Researcher: How does a nanobody grip a helical surface where greasy leucine, methionine and tyrosine side chains lie among charged ones? The target is the head-tail connector protein of Pectinatus frisingensis.

Target sequence: MSVTLDEAKLYLRVDSTVEDDLINNLIAASESYLKDAVTDYDVNISNDNFAAKAKIAQLTIITEMYENRNSTQDGAKDYGYVIRTLITQMQYWSSS

Starting nanobody: QVQLQESGGGSVQAGGSLRLSCVASGSNIRIRFSDWYRQAPGKQRELVAGIDSSGGPDYGDFVKGRFTISRDNAKNTVYLQMDSLKPEDTAVYYCAAFIRDSKGSFGFYWGHGTQVTVSS

The two are predicted to dock like this:
Amino acid sequence: MSVTLDEAKLYLRVDSTVEDDLINNLIAASESYLKDAVTDYDVNISNDNFAAKAKIAQLTIITEMYENRNSTQDGAKDYGYVIRTLITQMQYWSSS
Amino acid sequence: QVQLQESGGGSVQAGGSLRLSCVASGSNIRIRFSDWYRQAPGKQRELVAGIDSSGGPDYGDFVKGRFTISRDNAKNTVYLQMDSLKPEDTAVYYCAAFIRDSKGSFGFYWGHGTQVTVSS
């Protein structure tokens, strides 16, 4: 189940609507990434445990991109590791 | 328009080396997050390596220290150095990247793939 605008804004602690277009762009881009990176994403997303992992992965991507949206610094924390770990768990999802 | 172009694939003998490059084209773009994936016939696509904006690398378990991912931000290029190649490494290798474009929008992009063939 894809992250909604309200869920993303709550997670990011954003109160205004000024950045709604940017946040919707991040939601769309992160969803595209997960669908392309994880085999059978659309089939498995109906499973509650898979959907919970997918939501965490999507929120993690959104947060990383949002926090660095205007920065001139290179500087992601360990978010890449977390994202890739979640993708691996989703890619090999089955009756575990 | 942002485009990713892989290069450096080819045929080598087992034990050999190849260096793959992924160049992002476009004016005033920034690669944020980039991955290399591979897919062999009849197999699922699998993550080979990833690199974050600070140059922090990550690798799939099967790599076992044989591959090294790196980036050159001035050239908008991501590299995959592949050493000690095995026939099992034969696949099409794809570059993928999250990129901030010149308008400040983010997108996720894939290259077209480059074939790597390792002969026994």

Modeller: It has to cover the nonpolar patches while leaving polar groups with partners or water. Every structure and outcome here is a prediction, with no binding measurements behind it. Numbering runs sequentially along each chain, without an antibody scheme.

At the start, the binder's Phe33 in CDR1 and Phe98 and Phe106 in CDR3 gather around target Met65, while its Asp35 forms a salt bridge with target Arg84. Each variant is compared with the parent sequence, the best design up to that point.

Researcher: What happens with isoleucine 51 to arginine and aspartate 58 to tyrosine, in CDR2?

Modeller: Predicted affinity is about the same. Arg51 makes a backbone hydrogen bond to target Arg84, which isoleucine only grazes. Tyr58 keeps the packing on Arg84, adds target Tyr81 and hydrogen-bonds to target Thr88. The extra contacts bring no net gain, so the parent sequence stays.

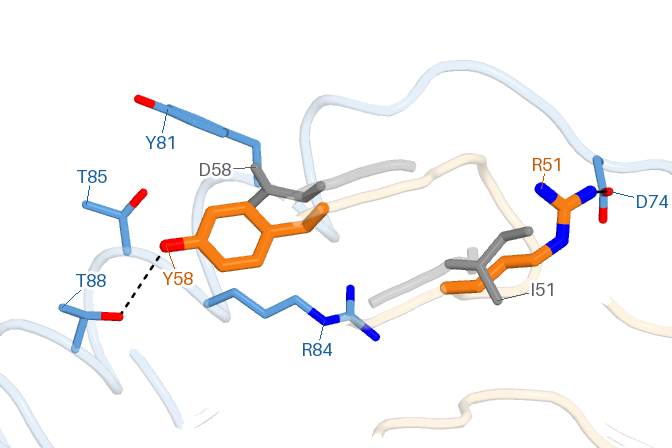
Aspartate 58 to tyrosine and isoleucine 51 to arginine near target Tyr81, Arg84 and Thr88, with old side chains gray, new ones orange and target residues blue. Here and below, any dashes link polar atoms that lie close in one sampled model; the text counts only contacts that most of the models share.

Researcher: And aspartate 52 to alanine with phenylalanine 106 to leucine?

Modeller: That is a far poorer predicted binder, with no reliable docked position. Asp52 only brushes the target, whereas Phe106 lies against target Leu22, Leu26, Met65 and Arg69. Losing that broad ring is the likelier cause, though the pair cannot be separated.

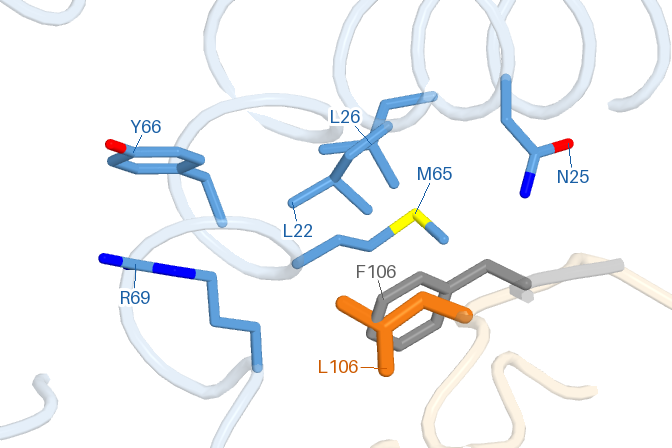
Phenylalanine 106 to leucine, with target Leu22, Leu26, Met65 and Arg69.

Researcher: What about arginine 32 to isoleucine, in CDR1?

Modeller: It is predicted to weaken binding greatly, and the complex becomes uncertain. Arg32 rests on target Met65 and hydrogen-bonds to the backbone of target Asn68. A branched, wholly nonpolar side chain may suit this partly polar spot badly.

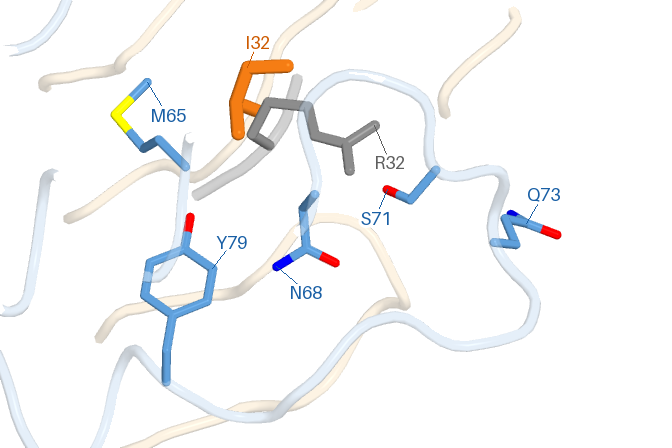
Arginine 32 to isoleucine, with target Met65 and Asn68.

Researcher: Suppose we change phenylalanine 33 to aspartate and aspartate 58 to arginine.

Modeller: The modelled interaction gets much weaker, and no convincing arrangement emerges. Asp33 would put a charge where the ring covers target Met65 and Ile83, and Arg58 would bring a positive charge beside target Arg84. Either could be responsible.

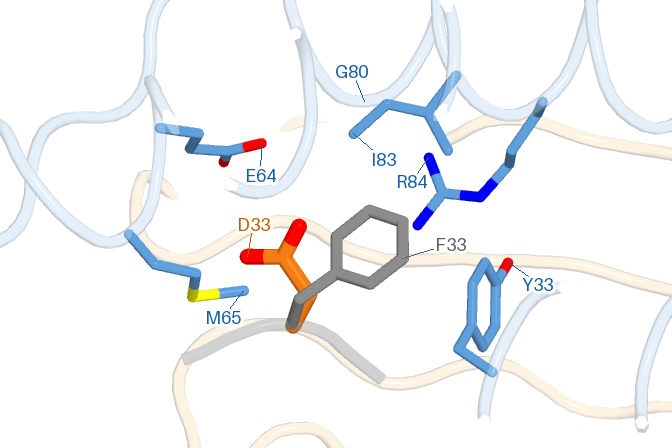
Phenylalanine 33 to aspartate, laid onto the earlier design's pose, with target Met65, Ile83 and Arg84.

Researcher: How does serine 54 to arginine fare?

Modeller: Predicted affinity hardly moves, and the change is not kept. In CDR2, Ser54 skims target Gly75 and Ala76, while arginine hydrogen-bonds to both backbones. Binder Phe98 loses its contact with target Ala29, which may offset the gain.

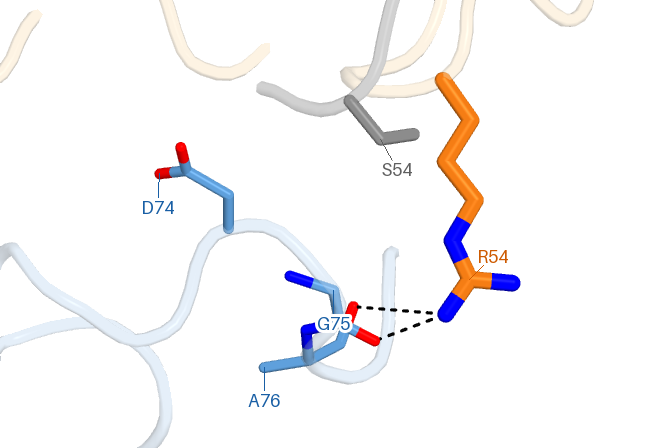
Serine 54 to arginine, with target Asp74, Gly75 and Ala76.

Researcher: And aspartate 58 to phenylalanine?

Modeller: This is a far better predicted binder and becomes the parent sequence. Both residues pack on target Arg84, and some hydrogen bonds elsewhere disappear, so the contacts alone don't explain the gain. An aromatic face may suit arginine's flat, charged end, without the cost of stripping water from a carboxylate. The earlier tyrosine could do likewise, but it came with Arg51, which clouds the comparison.

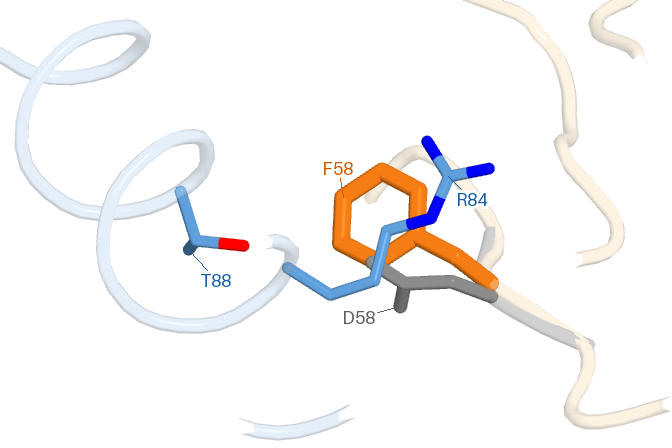
Aspartate 58 to phenylalanine, with the old binder laid onto the new pose, beside target Arg84 and Thr88.

Researcher: What does phenylalanine 33 to tyrosine do?

Modeller: It is predicted to diminish binding. The binder's ring keeps target Met65 but trades target Tyr33 for Arg84. New hydrogen bonds elsewhere don't compensate, perhaps because a hydroxyl is unwelcome in this largely nonpolar patch.

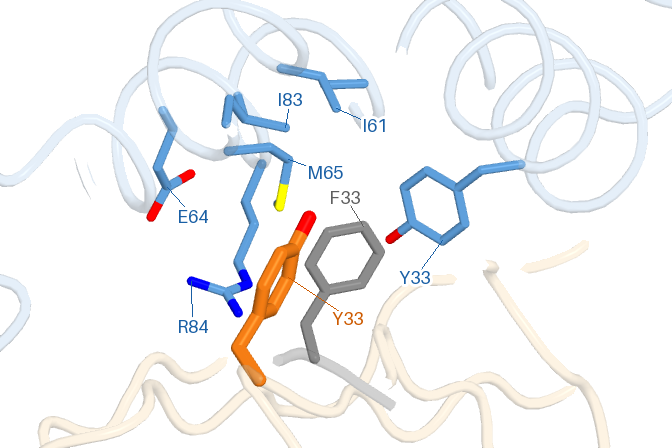
Phenylalanine 33 to tyrosine, with target Tyr33, Met65 and Arg84.

Researcher: How about phenylalanine 98 to valine?

Modeller: Predicted affinity is much lower. Phe98 spans target Ala29, Ser30, Tyr33, Ile61 and Met65, while valine reaches only Met65. The binder's Arg32 and Phe33 also lose Met65, suggesting that so short a side chain unsettles the whole cluster.

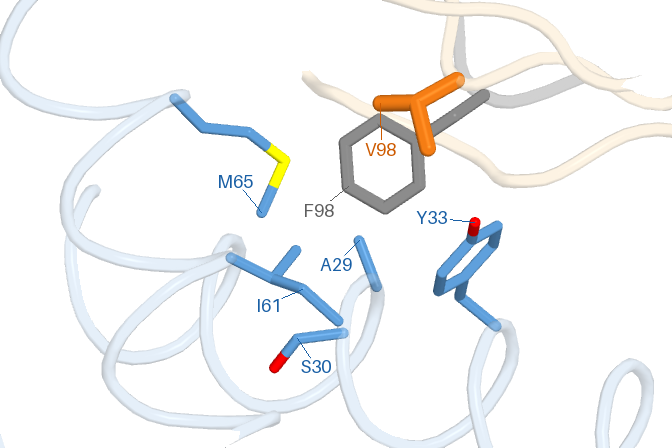
Phenylalanine 98 to valine, with target Ala29, Tyr33, Ile61 and Met65.

Researcher: And arginine 32 to tyrosine?

Modeller: The modelled interaction gets weaker. Tyrosine retains target Met65, adds packing on target Asn68 and hydrogen-bonds to the backbone there and at Arg69. These richer contacts leave the decline unexplained.

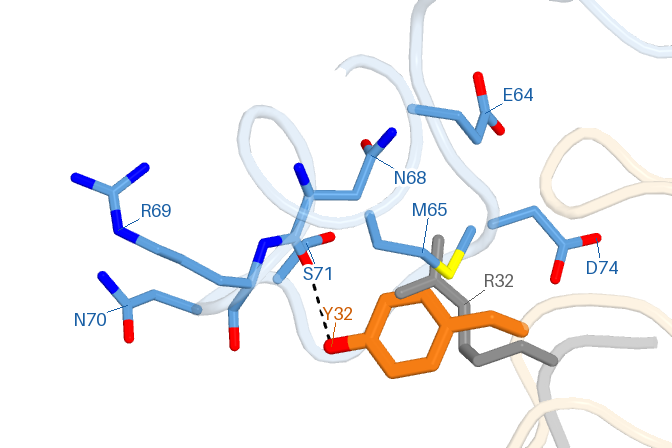
Arginine 32 to tyrosine, with target Met65, Asn68 and Arg69.

Researcher: What if phenylalanine 33 to tyrosine comes with arginine 100 to glutamate?

Modeller: Together they are predicted to weaken binding sharply. The new tyrosine packs on target Tyr33, Glu64, Met65 and Ile83, but Glu100 in CDR3 loses arginine's hydrogen bond to the backbone of target Arg69. Since the tyrosine alone costs less, glutamate probably adds to the damage.

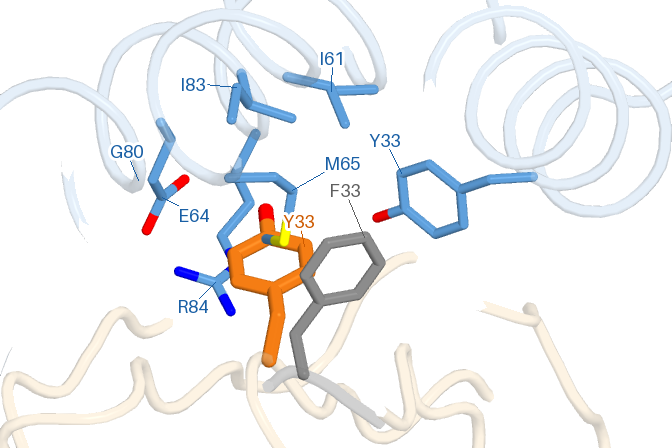
Phenylalanine 33 to tyrosine, with target Tyr33, Glu64, Met65 and Ile83.

Researcher: Take isoleucine 51 to tryptophan with phenylalanine 108 to leucine.

Modeller: The result is a much poorer predicted binder. Trp51 gains a backbone hydrogen bond to target Arg84, which makes no direct use of its ring. In CDR3, Leu108 keeps target Tyr33 but exchanges Asp36 for Ser32. Added bulk or lost aromatic packing could each be at fault.

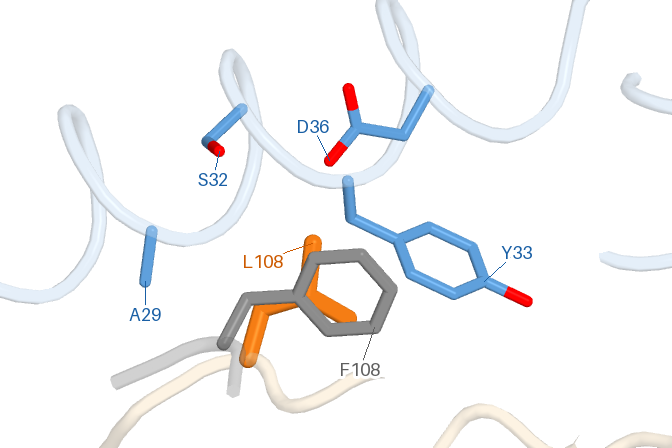
Phenylalanine 108 to leucine, with target Ser32, Tyr33 and Asp36.

Researcher: What about aspartate 35 to lysine, phenylalanine 106 to tryptophan and glycine 107 to glutamine?

Modeller: Predicted affinity is far lower, and the nanobody cannot be placed with confidence. Lys35 would turn the salt bridge with target Arg84 into repulsion, while the other changes add bulk near target Leu26 and Ala29. The charge reversal is a plausible cause, but is not isolated.

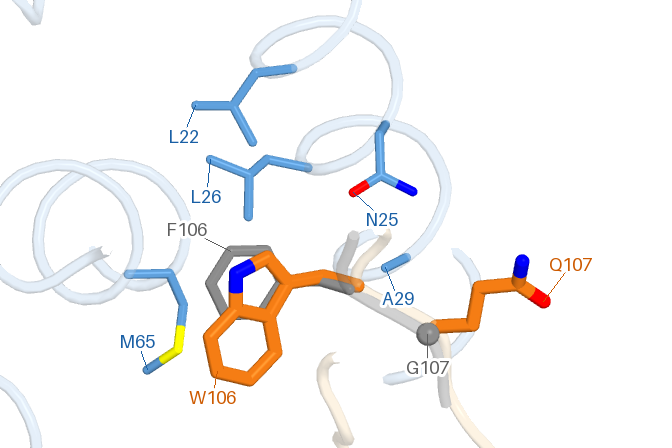
Phenylalanine 106 to tryptophan and glycine 107 to glutamine, laid onto the earlier design's pose, with target Leu22, Leu26, Ala29 and Met65.

Researcher: And arginine 32 to valine with phenylalanine 106 to threonine?

Modeller: They are predicted to diminish binding severely, leaving no trustworthy pose. Both original residues touch target Met65. Valine resembles the unfavorable isoleucine at 32, and threonine is probably too small to cover the target leucines beneath Phe106.

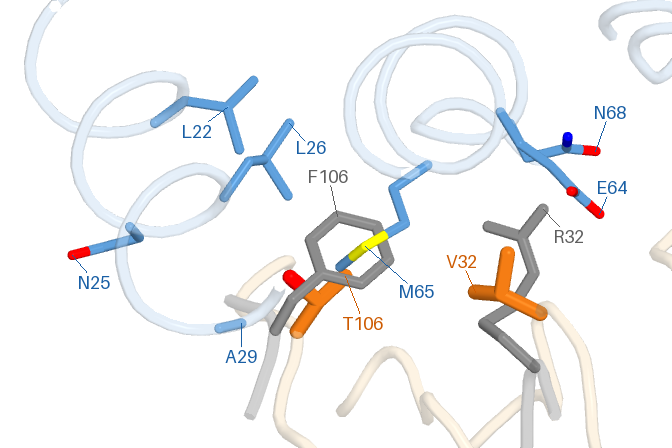
Phenylalanine 106 to threonine and arginine 32 to valine, with target Leu22, Leu26, Met65 and Asn68.

Researcher: How do aspartate 52 to serine and serine 105 to leucine fare?

Modeller: The pair is predicted to boost binding, and both enter the parent sequence. Asp52 has no lasting contact, but Ser52 hydrogen-bonds to target Asp78, as binder Ser54 now does. Removing a negative charge may let CDR2 approach that carboxylate. In CDR3, Leu105 packs on target Asn25, which serine scarcely reaches. Either change may contribute.

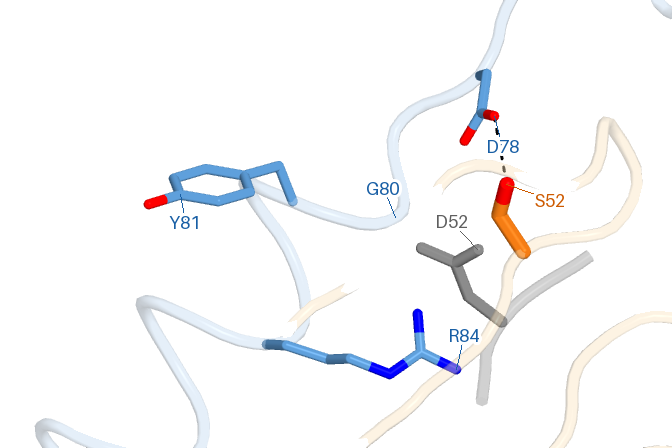
Aspartate 52 to serine, with target Asp78, Tyr81 and Arg84.

Researcher: What happens with phenylalanine 98 to leucine?

Modeller: Predicted affinity is lower. Leucine holds target Met65 but gives up Ala29, Ser30 and Ile61. With these neighbors, it seems unable to fill the ring's space.

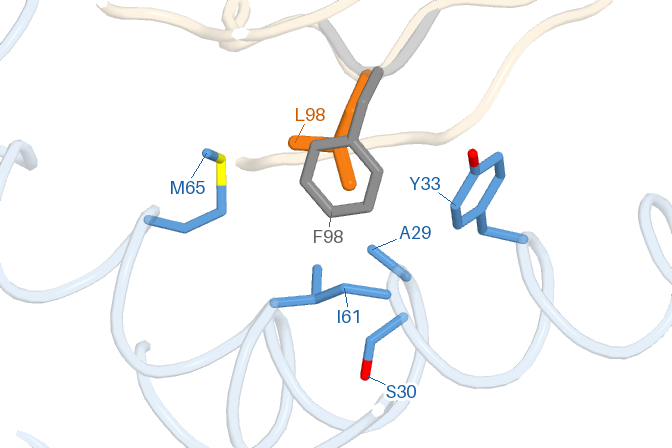
Phenylalanine 98 to leucine, with target Ala29, Ser30, Ile61 and Met65.

Researcher: And phenylalanine 33 to leucine?

Modeller: This is a poorer predicted binder. Leucine keeps target Tyr33 and Met65 and adds Ile83 and Arg84, so the contacts give no clear reason.

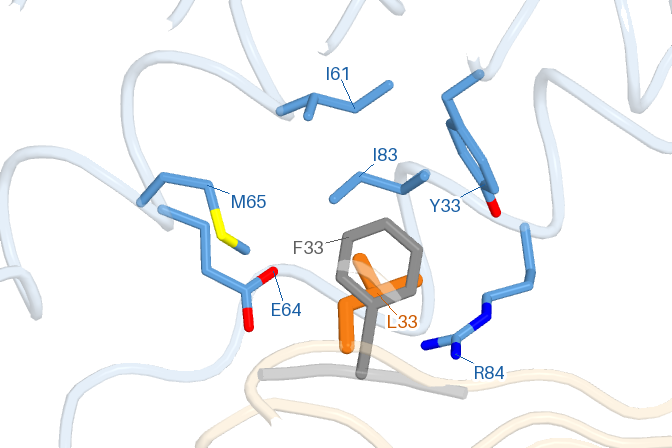
Phenylalanine 33 to leucine, with target Tyr33, Met65, Ile83 and Arg84.

Researcher: What about phenylalanine 106 to tryptophan by itself?

Modeller: It is predicted to weaken binding. Tryptophan preserves the backbone hydrogen bond to target Asn25 and the packing on Leu26 and Met65, but loses Leu22. Binder Leu105 also leaves Asn25, so the larger ring may displace this part of the loop.

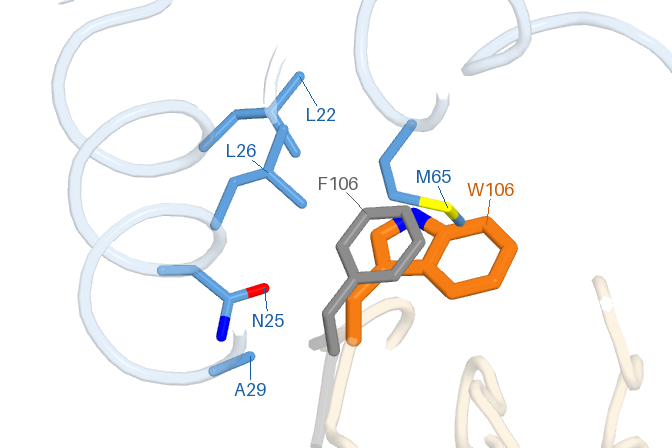
Phenylalanine 106 to tryptophan, with target Leu22, Asn25, Leu26 and Met65.

Researcher: Suppose we combine arginine 32 to asparagine, phenylalanine 33 to leucine and phenylalanine 98 to leucine.

Modeller: The modelled interaction gets stronger, and all three pass into the parent sequence. Asn32 stays on target Met65, Leu33 shifts to target Glu64 and Ile83, and Leu98 covers target Ala29, Tyr33 and Met65. Binder Gly56 gains a backbone hydrogen bond to target Asp78, while Phe106 leaves target Leu22. Each leucine is unfavorable alone, so the smaller side chains may repack as a group, though Asn32's own share is unknown.

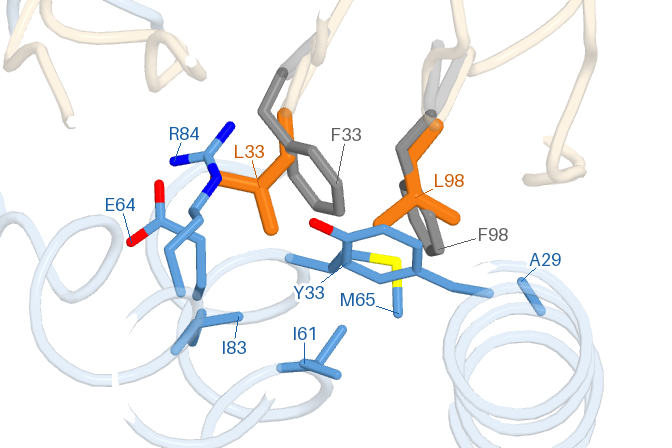
Phenylalanine 98 to leucine and phenylalanine 33 to leucine, with target Ala29, Tyr33, Glu64, Met65 and Ile83.

Researcher: And phenylalanine 106 to tryptophan in this parent sequence?

Modeller: Here it is predicted to strengthen binding, and it is kept. Trp106 has the same partners as phenylalanine, target Asn25, Leu26 and Met65, and this time there is no Leu22 contact to lose. Binder Arg30 gains a hydrogen bond to the backbone of target Arg69, and binder Leu33 picks up target Tyr33. The slimmer cluster may now accommodate the larger ring.

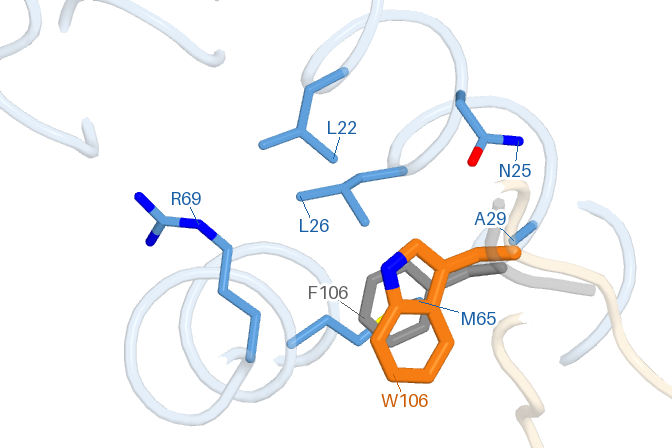
Phenylalanine 106 to tryptophan, with target Asn25, Leu26, Met65 and Arg69.

Researcher: Which design comes out best overall?

Modeller: That variant, carrying Asn32, Leu33, Ser52, Phe58, Leu98, Leu105 and Trp106. It is a far better predicted binder than the start, and its interface is modelled with confidence.

Final nanobody: QVQLQESGGGSVQAGGSLRLSCVASGSNIRINLSDWYRQAPGKQRELVAGISSSGGPFYGDFVKGRFTISRDNAKNTVYLQMDSLKPEDTAVYYCAALIRDSKGLWGFYWGHGTQVTVSS

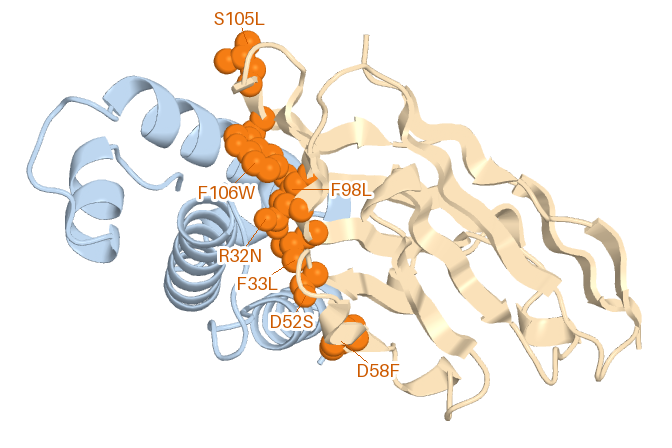
The whole final complex, with the target pale blue, the binder pale orange and side chains that differ from the start as orange spheres.

Researcher: So what does this target want from a binder?

Modeller: The predictions favor a fitted nonpolar cover over target Leu26, Ala29, Tyr33, Met65 and Ile83, supplied by binder positions 33, 98 and 106, with Phe108 alongside. Position 106 does best with an aromatic ring. Leucines at 33 and 98 and tryptophan at 106 are favored only in combination, with asparagine at 32.

Around target Arg84, they favor phenylalanine at binder position 58, the clearest single gain, and retaining the Asp35 salt bridge. Serines at 52 and 54 offer hydrogen bonds to target Asp78, while framework Arg45 and Trp110 hold target Asp36.

The predictions argue against isoleucine or tyrosine at binder position 32, tyrosine at 33, valine at 98 and, less certainly, small residues at 106, charge at 33 or positive charges facing target Arg84. Extra hydrogen bonds are a poor guide here, and the side chains around target Met65 are best chosen together.